User: The target is a DinB family protein from Bacteroidota.

Target sequence: MNKEGIIQQLRVNHQKFCEAVLLLTDEEFISRANGKWTAGQQLDHIYRSVNALNLGLALPKFIIRLYAGKANRPSKTYEALIAKYKLRLGAGGKAVGRFLPREIGNKEKLSQKEKLINAVESLCKKINRYSEPQLDYYILPHPLLGKLTIREMLYFTIYHVEHHQNLTLKNLGK

Starting nanobody: DVQLQESGGGLVQAGGSLRLSCAASGSISNFLMAGWWRQAPGKEREFVARILSNGFIKLADSVKGRFTISIDSAENTLALQMNRLKPEDTAVYYCFALAQGVYWGQGTQVTVSS

Reply: All structures and binding effects here are predictions from modelled interfaces, not measurements.

User: Numbering each chain sequentially, is the binder's L98->I + A99->N predicted to be beneficial, detrimental or neutral?

Reply: Strongly detrimental. In CDR3, L98 lies against target K16 and A20, and A99's backbone hydrogen-bonds to K16. The pose shifts: I98 meets target L169, N99 finds no stable partner, and contacts with target T25, E28 and G173 disappear. The starting design remains the template.

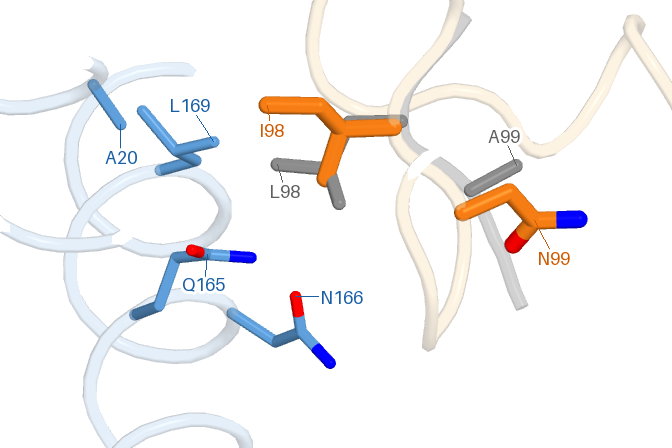
L98->I + A99->N near target A20, Q165, N166 and L169, old binder overlaid on the new pose, with old side chains gray, new ones orange and target residues blue. In every panel, a dashed line is a polar contact in that particular model; the discussion ignores those that don't recur across predictions.

User: Would L52->D be expected to mature affinity?

Reply: No, it sharply erodes predicted affinity. L52 in CDR2 rests on target L172, and the variant has no reliable pose. A charge probably suits that nonpolar contact poorly.

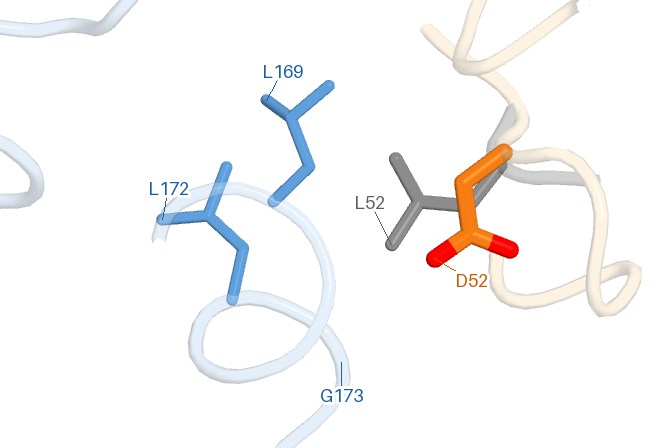
L52->D overlaid on the earlier pose, near target L169, L172 and G173.

User: Would F96->L + L98->I be a gain or a loss?

Reply: A large predicted loss. These CDR3 residues cover target L23, K16 and A20, and the variant cannot be placed confidently. Both replacements are hydrophobic, so shape may matter here.

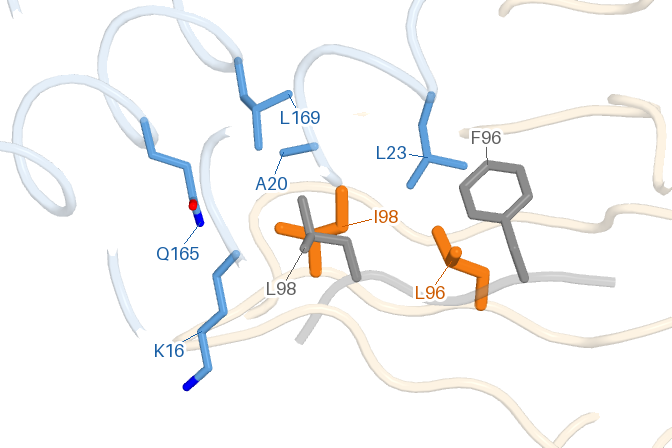
F96->L + L98->I near target K16, A20, L23, Q165 and L169.

User: Does N54->D weaken the interaction?

Reply: No, the modelled interaction tightens. N54 in CDR2 has no lasting contact, whereas aspartate's negative charge forms a salt bridge with target K174. In CDR1, N30 adds a backbone hydrogen bond to target K16, and L32 reaches K16 and Q165. This becomes the template.

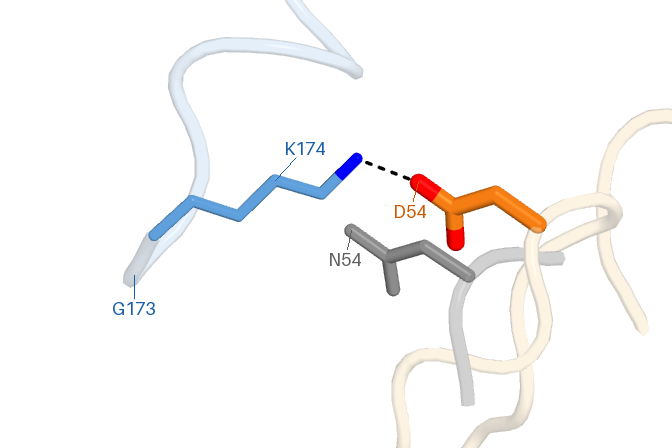
N54->D near target G173 and K174.

User: Is binding enhanced by M33->V + L52->Y?

Reply: No, it is predicted to diminish. Y52 engages target L169 and K174, where leucine only grazed L169. But CDR1's M33 spans target L23 and L169, while the shorter valine merely brushes L23. A99's hydrogen bond also goes, and neither substitution can be blamed alone.

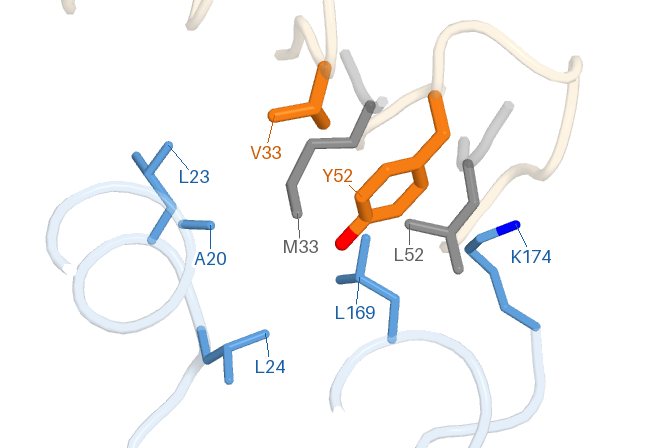
M33->V + L52->Y near target A20, L23, L24, L169 and K174.

User: Which label fits G101->V + V102->L: beneficial, detrimental or neutral?

Reply: Beneficial, by prediction. CDR3 position 101 has no stable contact either way, while the longer L102 keeps target E19 and also reaches L23. That extra hydrophobic contact is a plausible cause, though untested alone. Both substitutions join the template.

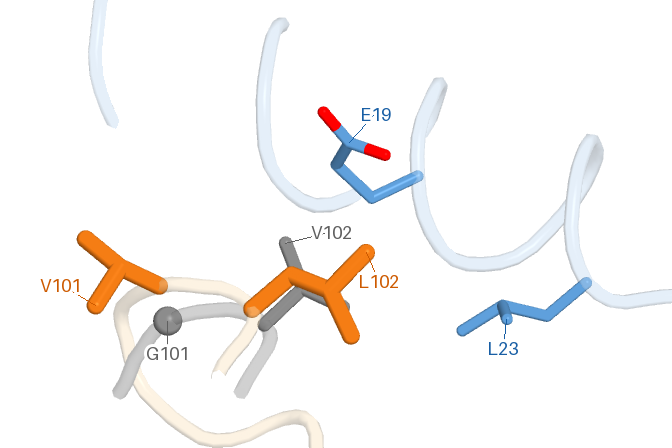
G101->V + V102->L near target E19 and L23.

User: Is S29->A an affinity-maturing change?

Reply: No, predicted affinity stays flat. Neither residue at this CDR1 position holds the target, so the template keeps serine.

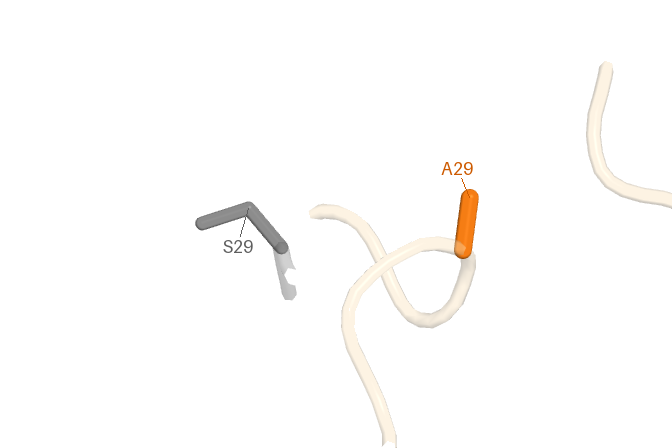
S29->A, old binder overlaid on the new pose, with no target residue close enough to draw.

User: Is A99->G a gain or a loss?

Reply: Neither, in the prediction. The backbone hydrogen bond to target K16 fades to a faint touch, and D54 and F56 lose target K174. The contacts don't explain why this costs so little. The template keeps alanine.

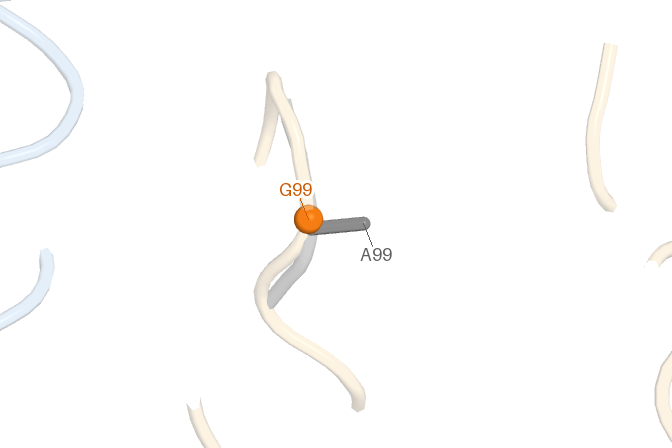
A99->G, with no target residue close enough to draw.

User: Does L32->I + F56->I weaken the interaction?

Reply: Yes, the predicted interaction weakens. L32 touches target K16, Q165 and L169, but isoleucine keeps only K16. In CDR2, position 56 trades target K174 for G173, and D54's salt bridge disappears. Branching near the backbone may limit both side chains' reach.

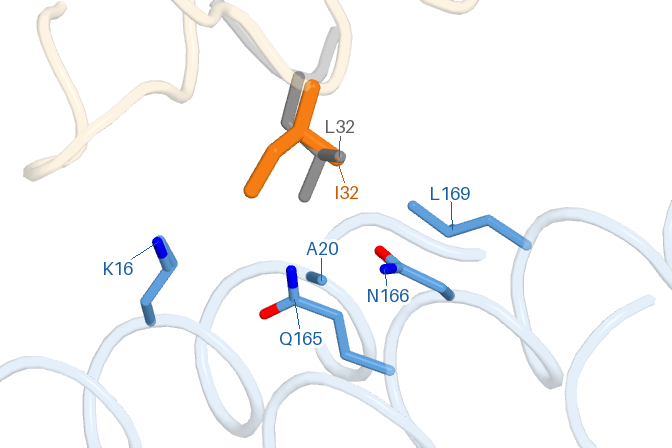
L32->I near target K16, A20, Q165, N166 and L169.

User: Does N30->G + F56->N enhance binding?

Reply: No, predicted binding falls steeply, with no dependable pose. N30 only skims target K16 in this template, while F56 lies against K174. Losing the ring could be responsible, as could glycine loosening CDR1.

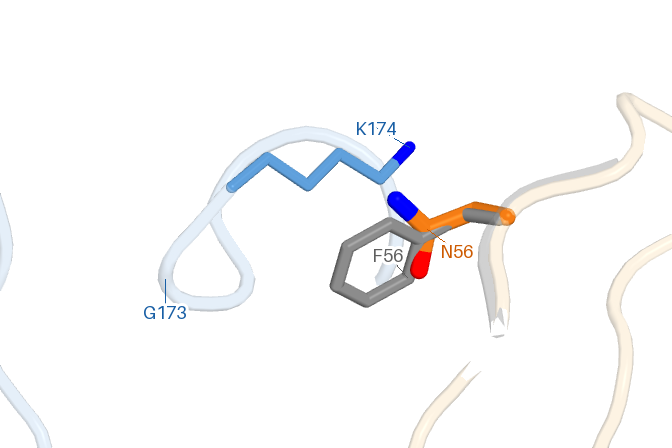
F56->N overlaid on the earlier pose, near target G173 and K174.

User: Is F96->L + L98->F beneficial, detrimental or neutral?

Reply: Strongly detrimental, as modelled. L96 still touches target L23, but position 98 moves from target E19, A20 and L23 to K16, A20, Q165 and L169. Q100 gains a backbone hydrogen bond to K16, while L32 loses K16 and Q165, and M33 loses A20. The new ring may crowd CDR1.

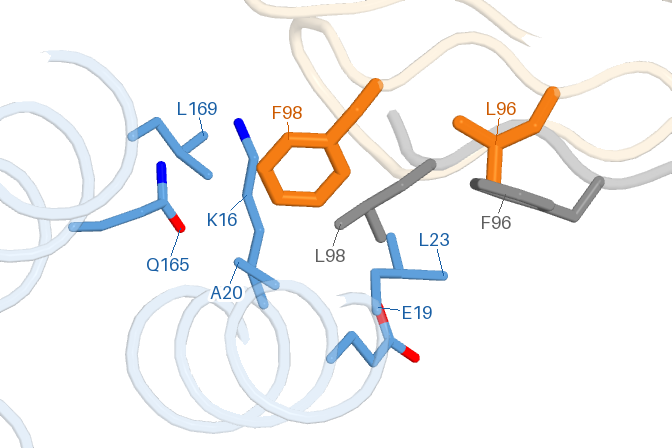
F96->L + L98->F near target K16, E19, A20, L23, Q165 and L169.

User: Would A99->L count as affinity-maturing?

Reply: Yes, it matures predicted affinity. Position 99 keeps its backbone hydrogen bond to target K16, and neighboring Q100 now touches target V12 and hydrogen-bonds to K16. Leucine may help indirectly by positioning the loop. This is the new template.

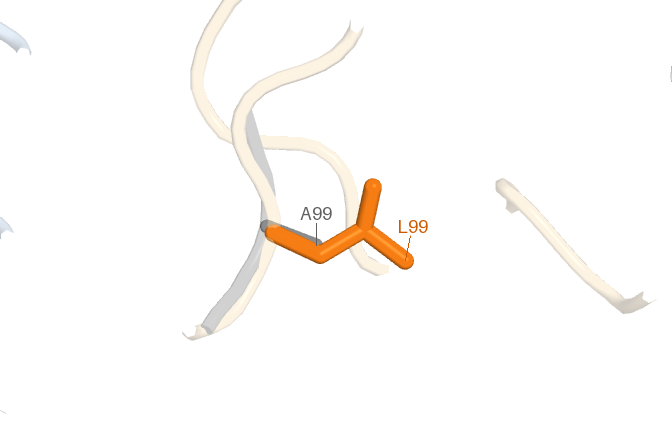
A99->L, with no target residue close enough to draw.

User: Would F31->Y + F56->N bring a gain or a loss?

Reply: A large computed loss. CDR1 position 31 has no steady contact either way, while N56 gives up target K174 and the binder sits differently. Both variants containing N56 fare badly, which casts suspicion on it without isolating it.

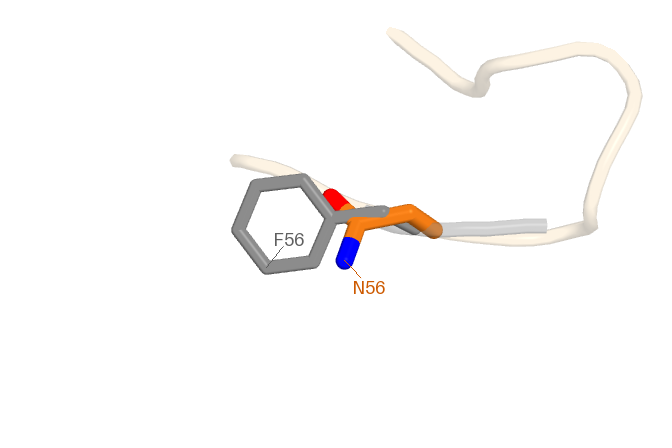
F56->N, old binder overlaid on the new pose, with no target residue close enough to draw.

User: Is the interaction weakened by L98->E?

Reply: Yes, severely in the prediction, and no convincing pose emerges. L98 nestles among target K16, E19, A20 and L23. Glutamate would probably bury a charge there, close to the like-charged E19.

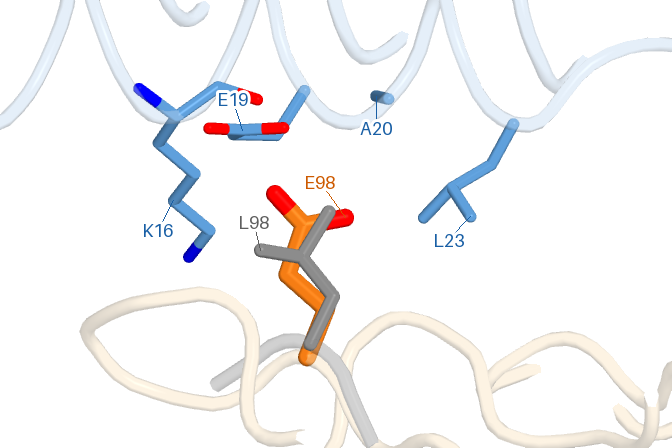
L98->E overlaid on the earlier pose, near target K16, E19, A20 and L23.

User: Is binding enhanced by K58->A + L99->F?

Reply: No, it is expected to diminish. F99 preserves the backbone bond to target K16, but alanine scarcely reaches target E28, which CDR2's K58 lies against. Removing a long, positive side chain beside that acid may explain it, though F99 could contribute.

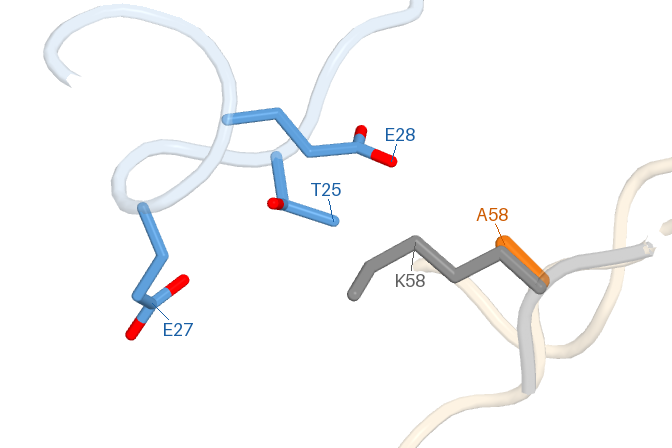
K58->A near target T25, E27 and E28.

User: How would you label D54->L + F96->L: beneficial, detrimental or neutral?

Reply: Strongly detrimental, by prediction. Uncharged L54 exchanges the salt bridge to target K174 for contact with K170. L96 still meets target L23, but the pose shifts, and L102 and framework W104 both lose L23. Either substitution could be responsible.

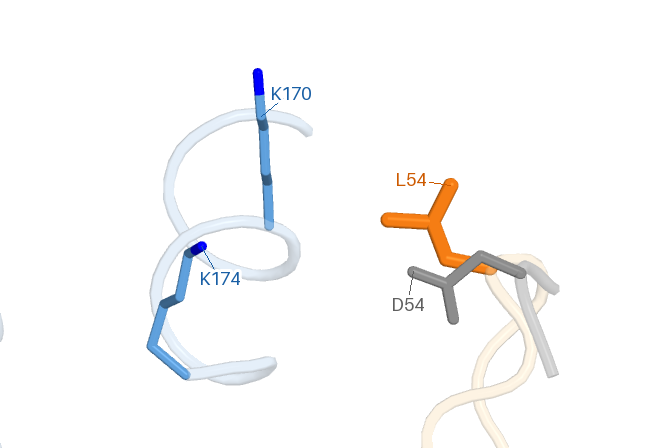
D54->L near target K170 and K174.

User: Does F56->Y mature affinity?

Reply: No, computed affinity holds about level. Both rings rest on target K174, and the hydroxyl seems to add little. The template keeps phenylalanine.

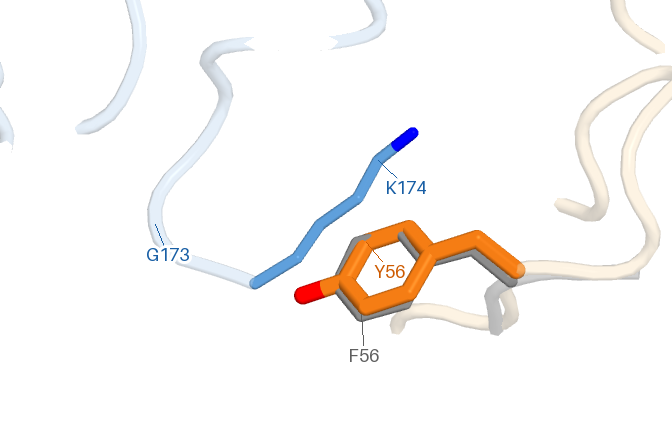
F56->Y near target G173 and K174.

User: Would L102->F be a gain or a loss?

Reply: A large predicted loss. Leucine fits against target E19 and L23, whereas phenylalanine yields no trustworthy pose. Since valine and leucine both fit, the ring is probably too bulky or rigid.

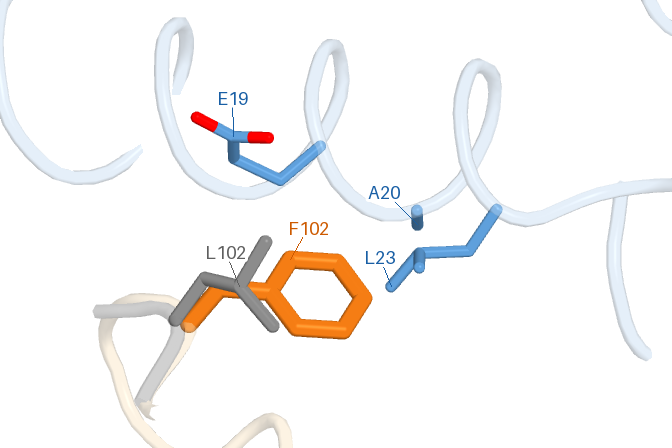
L102->F overlaid on the earlier pose, near target E19, A20 and L23.

User: Which design is best overall, and what does this target want?

Reply: The best carries N54->D + A99->L + G101->V + V102->L. It is predicted to bind far better than the start, with a confidently modelled interface.

Final nanobody: DVQLQESGGGLVQAGGSLRLSCAASGSISNFLMAGWWRQAPGKEREFVARILSDGFIKLADSVKGRFTISIDSAENTLALQMNRLKPEDTAVYYCFALLQVLYWGQGTQVTVSS

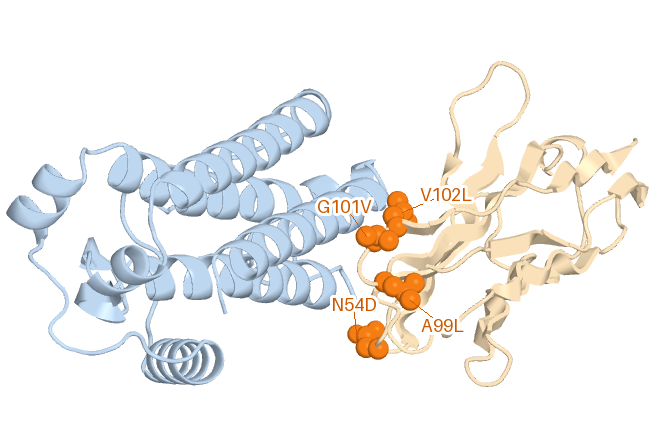
The whole final complex, target pale blue and binder pale orange, with side chains that differ from the start as orange spheres.

The predictions favor hydrophobic cover around helical target L23, supplied by binder M33, W37, F96, L98, L102 and W104, with L32 and M33 reaching target L169. They favor leucine at 98 and 102, and at 99, whose backbone joins Q100 in hydrogen-bonding to target K16.

At the target's loops, they favor aspartate at 54 and phenylalanine or tyrosine at 56, facing K174, while framework F47 rests on T25. Target E28 takes a salt bridge from binder R50 and contact from K58.

They argue against acids at binder positions 52 and 98 and phenylalanine at 102. Variants that shrink F96, M33 or K58, remove the ring at 56, or put isoleucine at 32 or 98 also fare worse, though always with a second substitution, so those cautions are less certain.